Designing a minibinder against a UspA domain-containing protein

The surface this binder covers, on a UspA domain-containing protein from Sulfobacillus, has two adjoining parts. One is a stretch of loops and short helical turns with exposed hydrophobic side chains. The other is the face of a longer helix, where nonpolar residues lie beside polar and acidic ones.

The target sequence: MTLLLASDGSEGALKAARWIMEHFGPEHWQVTVASVSRTPTVMGSPTFATLPSYADTIEDAAVQEARQACEQTMTVLEGWHVDCTVLTGPSIADALIGYVRSHPVDAIVVGRRSHSLSRHLLGSISSELASHSPIPVWVIP

The starting binder, 79 residues long: MSKTFEEVKKEVLEKAKERGFKESDFKNEADFVGFYLQIKQNEDLIKRFFRLMFSKGYASPDEVEANTLVQWLNEVEAQ

A model of the two together, with the target as the first chain:
């Protein structure tokens, strides 16, 4: 059976990984860690492109950050069968829902942060997942 | 010494004027920071800035307040 753990490498995401270890067993469960890169929005006015590699550098930074978040999360799940995937999409929820519609996943696990700027983004993710996910969603406080 | 947004904007407008651009050509405060990063022509600086932004869960500088963008700029330039 497979859990899809959404992770941005934050404390909240690592806490969700530890919650999996406390409540599930590695003998019957494997984890796919999904690090989501939102589709980069073109910056406000592109009129001033003076560095030809600017867009490519930004995209590379996004991939590197997503990969690092995934690797940090995998180190928490030592001893588990763990895969890492980088997803892209217009929103984190859309990327996760798209993945579970095309891959065998039994549940989604997401961490909730309670008092940061990203809390509004994470709160929106939880609401969208609860409304649209075709499989169970665990939101870890 | 940390820069303020007004200092970033002033430097950007001086360089933009050299290329025939004026303040009205910038759509928002994030445009000034984006231009600033490009005129430095330092790919490592750009990469560090955007990795910091992505680590905070943002996809674009347009989602971020100008003072926060400048705070991040100051942080990455100090490294």
């Amino acid at each position: 059976m497979t859990l899809l753990l959404a992770s941005d490498g934050s404390e909240g995401a690592l806490k969700a990984a530890r919650w999996i270890m406390e409540h599930f067993g590695p003998e019957h469960w494997q984890v796919t860690v999904a690090s989501v890169s939102r589709t980069p929005t073109v910056m406000g006015s592109p009129t001033f492109a003076t560095l030809p590699s600017y867009a490519d550098t930004i995209e590379d930074a996004a991939v590197q950050e997503a990969r690092q978040a995934c690797e940090q999360t995998m180190t928490v799940l030592e001893g588990w069968h763990v895969d890492c995937t980088v997803l892209t999409g217009p929103s984190i929820a859309d990327a996760l829902i798209g993945y579970v519609r095309s891959h065998p996943v039994d549940a989604i696990v997401v961490g909730r942060r309670s008092h940061s700027l990203s809390r509004h983004l994470l709160g929106s993710i939880s609401s969208e997942l609860a409304s649209h996910s075709p499989i169970p969603v665990w939101v870890i406080p | 010494m940390s820069k303020t947004f007004e200092e970033v904007k002033k430097e950007v407008l001086e360089k933009a004027k050299e290329r025939g651009f004026k303040e009205s050509d910038f759509k928002n405060e994030a445009d000034f920071v984006g231009f600033y990063l490009q005129i430095k022509q330092n790919e490592d600086l750009i990469k560090r800035f955007f990795r910091l932004m992505f680590s905070k869960g943002y996809a674009s500088p347009d989602e971020v307040e100008a003072n926060t963008l400048v705070q991040w700029l100051n942080e990455v330039e100090a490294q």

All structures and outcomes here are computed predictions, and none comes from an experiment.

At the start, the binder's first two helices and the loop between them meet the target around F48, while helix 3 lies along the target from Y54 to Q68. Each round mutates the best design so far, called the reference. Mutations are always in the binder, and because they arrive in threes, any explanation for a single one is an inference.

Round 1 is L37F+I46Q+E63W. In helix 2, L37 grazes target Y54; in helix 3, I46 rests on target Y54 and T57; and loop residue E63 forms a salt bridge with target R38. Predicted affinity after these mutations is greatly reduced. No reliable complex emerges, plausibly because a hydrophobic contact turns polar just as a charge pair disappears.

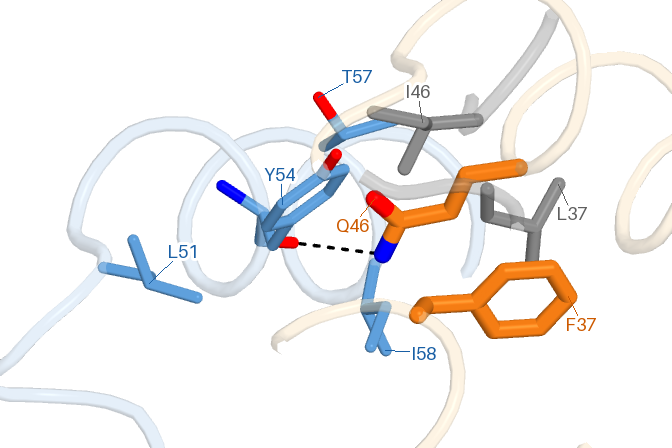
I46Q and L37F near target Y54 and T57, with old side chains gray, new ones orange and target residues blue. Dashes in these pictures mark polar contacts in a single prediction; some don't hold up in repeat predictions, and the text doesn't count them.

Round 2 is D31V+Q38I+R51Y. In helix 2, D31 brushes target G44 and S45, while Q38 touches target Y54 and hydrogen-bonds to the T50 backbone. In helix 3, R51 touches target A61 and Q64, pairs with E65 and hydrogen-bonds to Q68. The call is that predicted binding is up, and this variant becomes the reference.

Now I38 sits against target L51, Y51 lies on target Q64 and E65, and V31 just reaches target M43. Binder R19 gains a hydrogen bond to target T50. Covering the exposed hydrophobic stretch seems to repay the polar bonds given up.

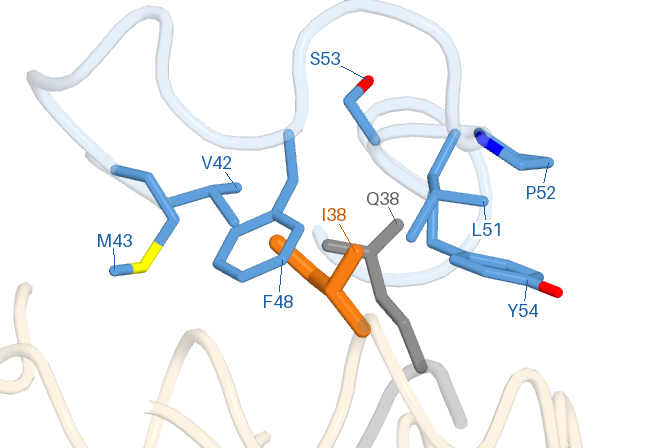
Q38I among target F48, L51 and Y54.

Round 3 is A16L+F26S+I39V. A16 in helix 1, F26 in the following loop and I39 in helix 2 all touch target F48, and F26 also meets target T47. The set is expected to lower affinity sharply. The binder has no dependable placement, perhaps because enlarging one side chain and shrinking two spoils the fit around target F48.

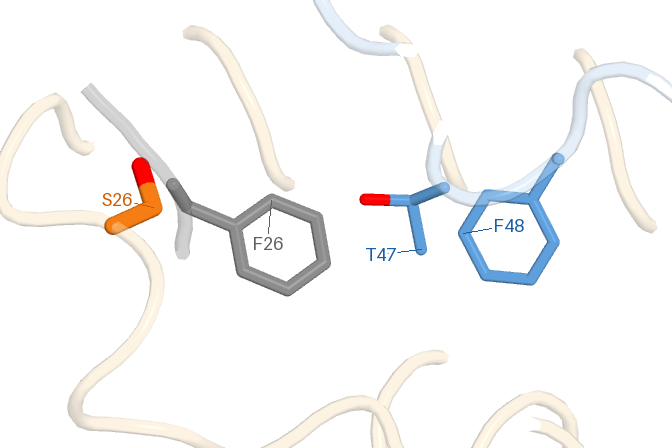
F26S near target T47 and F48, overlaid on the reference pose.

Round 4 is E43A+F54I+S60L. In helix 3, E43 touches target Y54 and hydrogen-bonds to T57, while F54 nestles among target P40, I58, A61, A62 and E65. Loop residue S60 skims target T41. Modelled binding comes out far weaker than for the reference. The pose is uncertain, but isoleucine probably cannot cover the broad patch that the ring does.

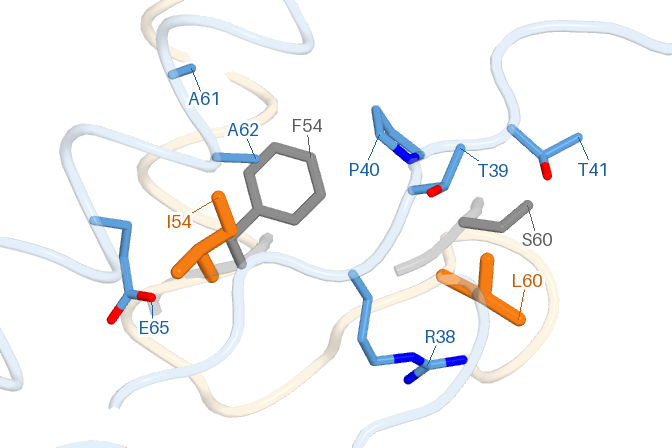
F54I and S60L near target P40, T41 and A62, overlaid on the reference pose.

Round 5, A16R+E43N+S60A, alters the residues facing target F48, T57 and T41, respectively. In predicted binding, this is a long step backward, with no trustworthy complex. A long, charged arginine may fit poorly where alanine meets an aromatic ring.

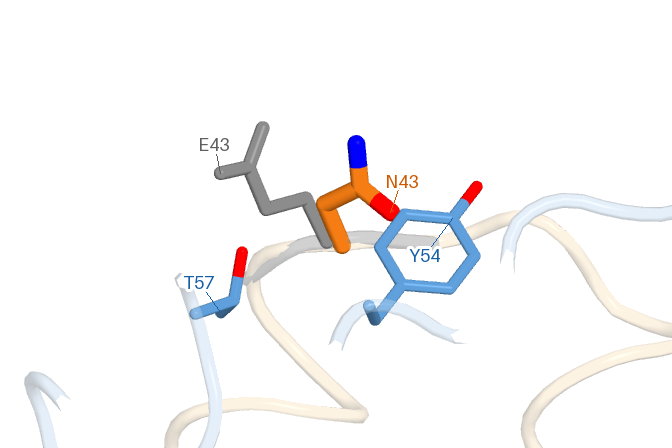
E43N beside target Y54 and T57, overlaid on the reference pose.

Round 6 is Q41L+F50L+E63D. Loop residue Q41 touches target Y54 and makes a backbone hydrogen bond with it, F50 in helix 3 covers target I58, and E63 pairs with target R38. Computed binding strength seems much lower than for the reference. No clear pose results. Leucine and aspartate preserve hydrophobicity and charge, but may lack the reach of the originals.

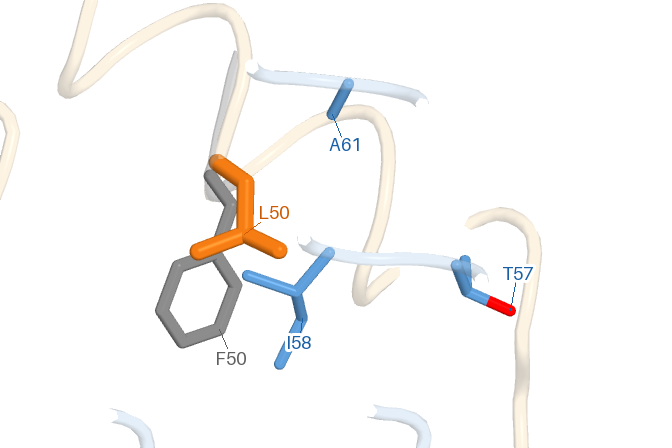
F50L near target I58 and A61, overlaid on the reference pose.

Round 7 is F35L+I39V+F54E. In helix 2, F35 contacts target M43, S45 and F48; I39 also meets target F48, and F54 occupies the patch around target I58. Predicted affinity is severely reduced, and the binder finds no settled position. Putting a carboxylate on a mostly nonpolar patch, next to target E65, is a likely cost.

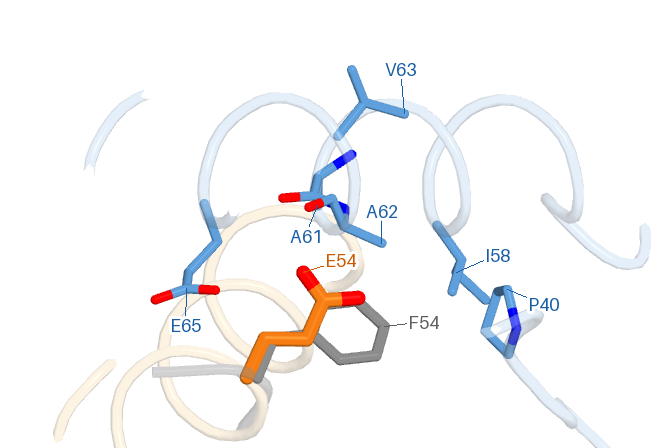
F54E near target I58, A62 and E65, overlaid on the reference pose.

Round 8 is R19N+F35I+N42L. From helix 1, R19 touches target F48 and L51 and hydrogen-bonds to T50. F35 also meets target F48, and loop residue N42 grazes target Y54. The prediction is that binding is far down. New contacts cannot be read reliably, though asparagine is probably too short to stand in for arginine.

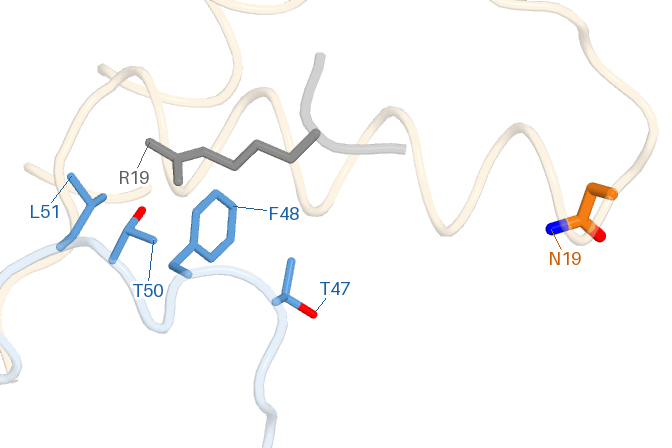
R19N near target F48, T50 and L51, overlaid on the reference pose.

Round 9 is E43R+Y51A+Y58N. E43 bonds to target T57, Y51 lies on target Q64 and E65, and loop residue Y58 lightly meets target R38 and L117. These mutations are expected to lower affinity greatly. No convincing complex forms, and either the charge reversal or the loss of two rings could be responsible.

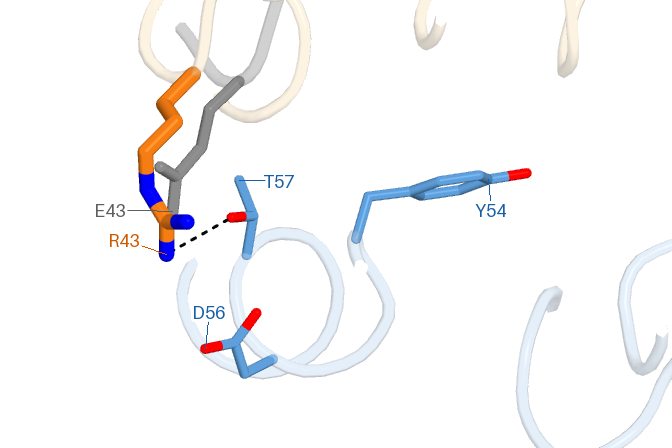
E43R beside target Y54, D56 and T57.

Round 10 is Q41N+F54L+Y58L. Q41 contacts target Y54, F54 covers the patch around target I58, and Y58 brushes target R38 and L117. Predicted binding comes out much weaker, without a credible pose. As in round 4, hydrophobicity alone may not be enough at binder position 54.

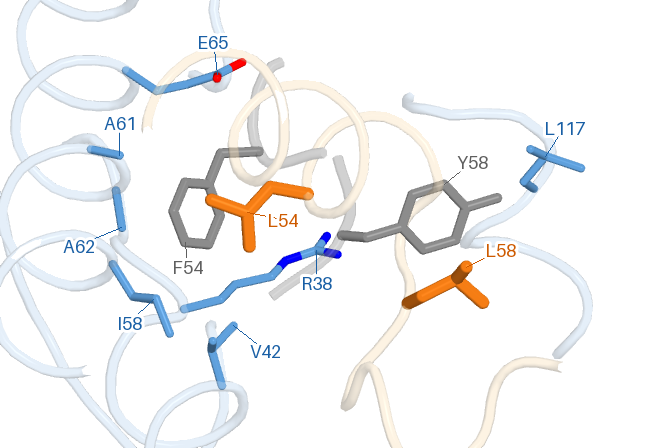
F54L and Y58L near target R38, I58, A62 and L117.

Round 11 is F21N+G34V+K47H. Loop residue F21 touches target T47, G34 in helix 2 hardly reaches target M43, and K47 in helix 3 leans on target T57. In predicted binding, this is an improvement, and the variant is the new reference.

V34 now contacts target V42 and F48, H47 spans target T57 and A61, and N21 keeps only a faint contact with target T47. Binder R19 adds a hydrogen bond to the target T50 backbone, although it leaves target F48, as do binder V12 and F26. Valine plausibly helps by supplying nonpolar surface where glycine has no side chain, but its share is not isolated.

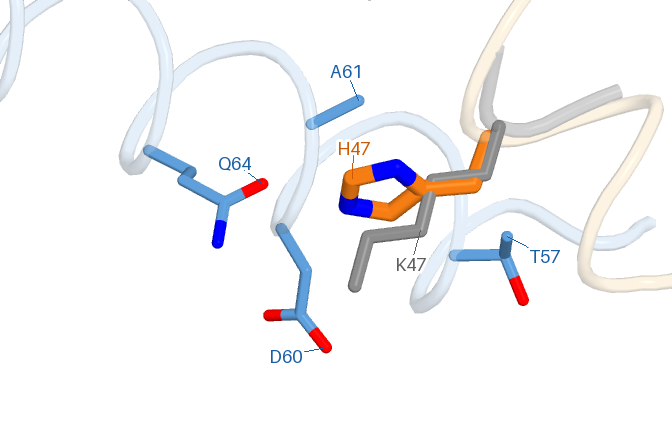
K47H near target T57, D60 and A61.

Round 12, Q41I+G57N+P61W, changes loop residues. Q41 now rests on target P52, G57 skims target R38, H115 and S118, and P61 touches target V42. Modelled binding strength seems far lower than for the reference, with no secure placement. Glycine and proline have unusual backbone preferences, so replacing both may reshape their loop.

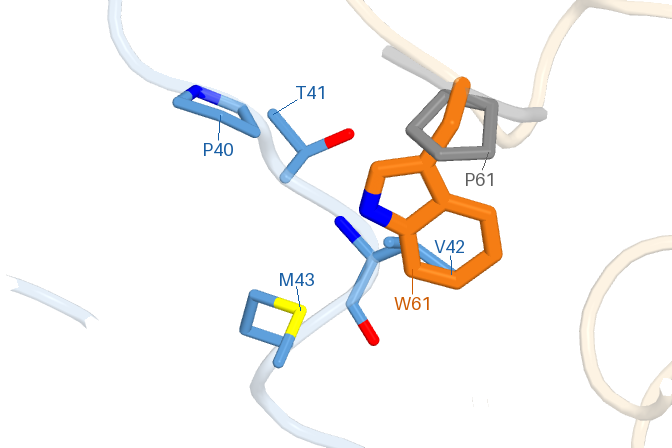
P61W near target T41, V42 and M43, overlaid on the reference pose.

Round 13 is F26S+Y51K+A59L. F26 touches target T47, Y51 covers target Q64 and E65, and loop residue A59 meets target R38. Predicted affinity is sharply reduced, and the pose is unresolved. Lysine could in principle pair with target E65, but losing two aromatic side chains may cost more.

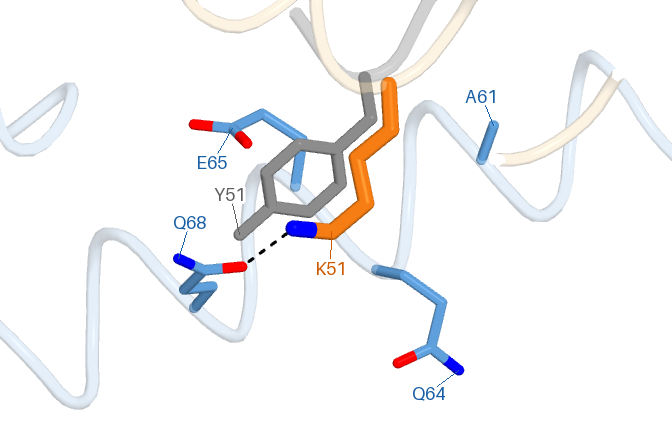
Y51K beside target Q64, E65 and Q68.

Round 14 is D44E+H47K+A59L. D44 in helix 3 has no lasting target contact, H47 touches target T57 and A61, and A59 meets target R38. The computed call is that binding is far down.

K47 and L59 keep those partners, K47 adds a hydrogen bond to target Q64, and E44 stays unengaged, so the local contacts do not explain the drop. Elsewhere, binder R19 loses its hold on target T50 and L51, which may matter more.

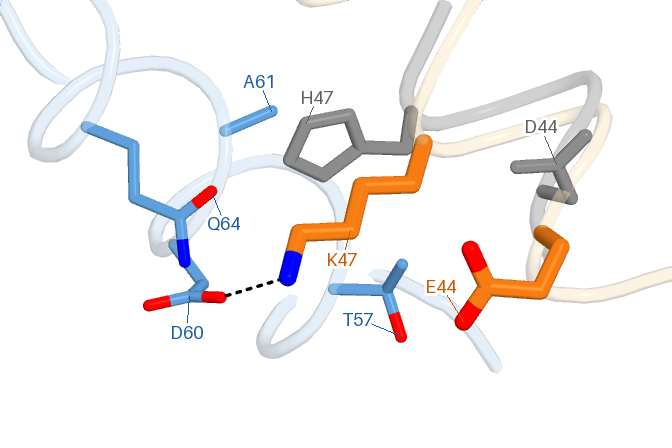
H47K and D44E with target T57, A61 and Q64.

Round 15 is N21E+Q41R+W72Y. N21 grazes target T47, Q41 rests on target P52, and W72 in helix 4 has no persistent target contact. The set is expected to lower affinity.

E21 and Y72 make no steady contact, and R41 only brushes target Y54. Binder I39 and I46 lose target L51 and I58, respectively. A restored salt bridge from E63 to target R38 apparently does not make up for the looser packing.

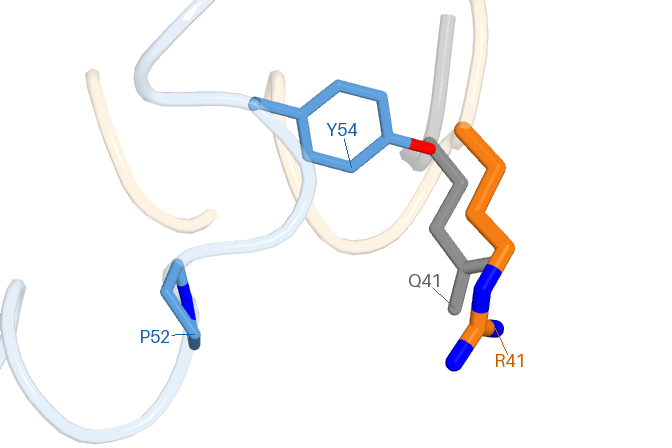
Q41R near target P52 and Y54.

Round 16 is V34I+Y51F+F54Y. V34 touches target V42 and F48, Y51 lies on target Q64 and E65, and F54 fills the patch around target I58. Predicted binding comes out far weaker than for the reference.

F51 keeps its partners, but I34 loses target V42 and the new tyrosine loses target I58. The hydrogen bonds from R19 to target T50 also vanish. Even conservative mutations, it appears, can unseat a closely fitted interface.

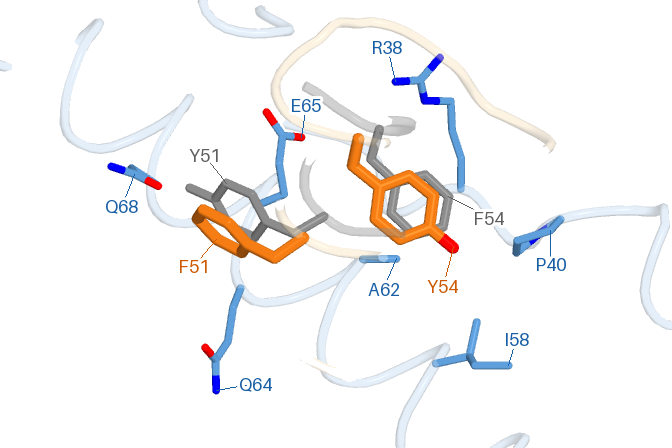
F54Y and Y51F near target P40, I58, Q64 and E65.

Round 17 is V34L+I38E+E43D. V34 contacts target V42 and F48, I38 contacts target L51 and Y54, and E43 bonds to target T57. In modelled binding, this is a step backward.

L34, E38 and D43 only graze target F48, Y54 and T57, respectively, and R19 lets go of target T50 and L51. Glutamate probably suits this hydrophobic stretch poorly, and aspartate may be too short to keep the hydrogen bond.

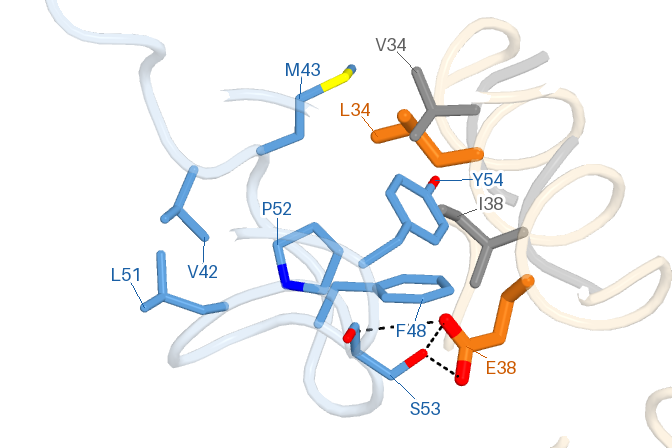
I38E and V34L near target V42, F48, L51 and Y54.

Round 18 is E43L+K56L+S60Y. E43 hydrogen-bonds to target T57, S60 to target T41, and the backbone of K56, at the end of helix 3, to target H115. Predicted binding strength seems much lower, and no firm pose emerges. Leucine cannot replace the glutamate's hydrogen bond, and tyrosine may be too bulky for the serine's place.

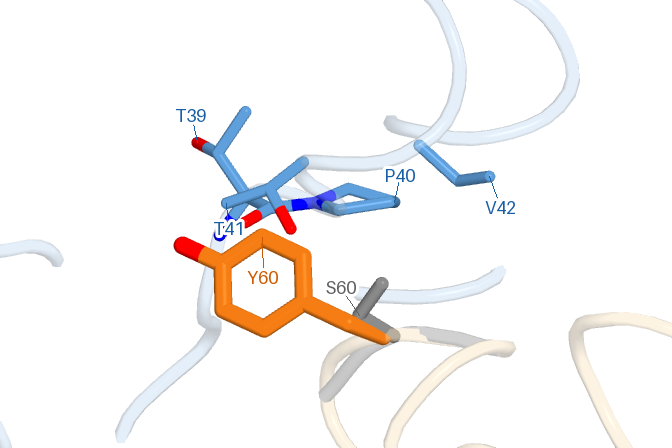
S60Y near target P40, T41 and V42, overlaid on the reference pose.

Round 19 is V34G+E43Y+A59P. V34 touches target V42 and F48, E43 bonds to target T57, and A59 meets target R38. Predicted affinity is greatly reduced, with no well-defined complex. Earlier references dock with glycine at position 34, so the tyrosine or the backbone-restricting proline probably contributes.

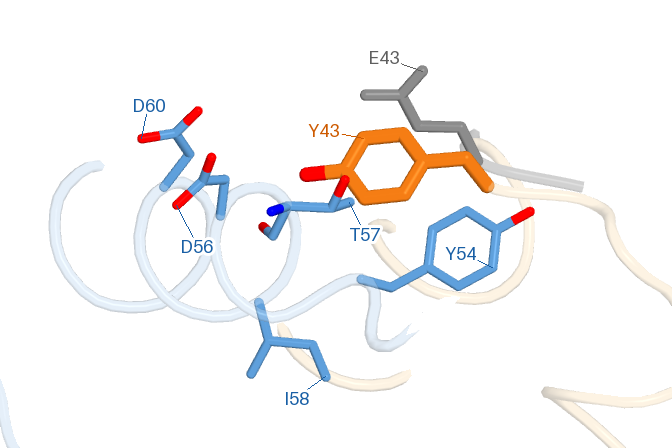
E43Y near target Y54, T57 and D60, overlaid on the reference pose.

The best design overall is the round 11 variant, which carries D31V+Q38I+R51Y and F21N+G34V+K47H and is predicted to bind far better than the start, with a confidently modelled interface.

Its sequence: MSKTFEEVKKEVLEKAKERGNKESDFKNEAVFVVFYLIIKQNEDLIHRFFYLMFSKGYASPDEVEANTLVQWLNEVEAQ

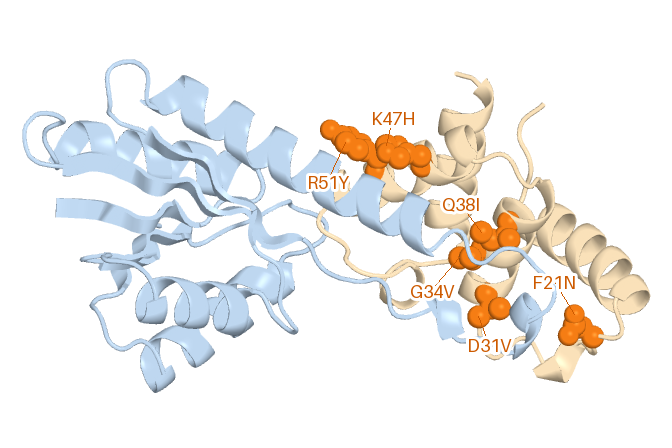
The final complex, with the target pale blue, the binder pale orange and side chains that differ from the start as orange spheres.

Over the target's exposed V42, F48, L51 and Y54, the predictions favor a hydrophobic face on binder helix 2, built from V34, F35, I38 and I39. Along the target helix from T57 to E65, they favor binder I46 and the rings of H47, F50, Y51 and F54. Of these, F54 reaches most widely, and every variant replacing it fares far worse, though always alongside other mutations.

Around this core, the predictions favor long polar side chains: R19 reaching target T50, and E43 reaching target T57. The loop after helix 3 does best with its small G57, A59, S60 and P61. The things to avoid are charge on the nonpolar patches, smaller replacements for the core aromatic residues, bulk in that loop, and changes, even distant ones, that pull R19 away from target T50.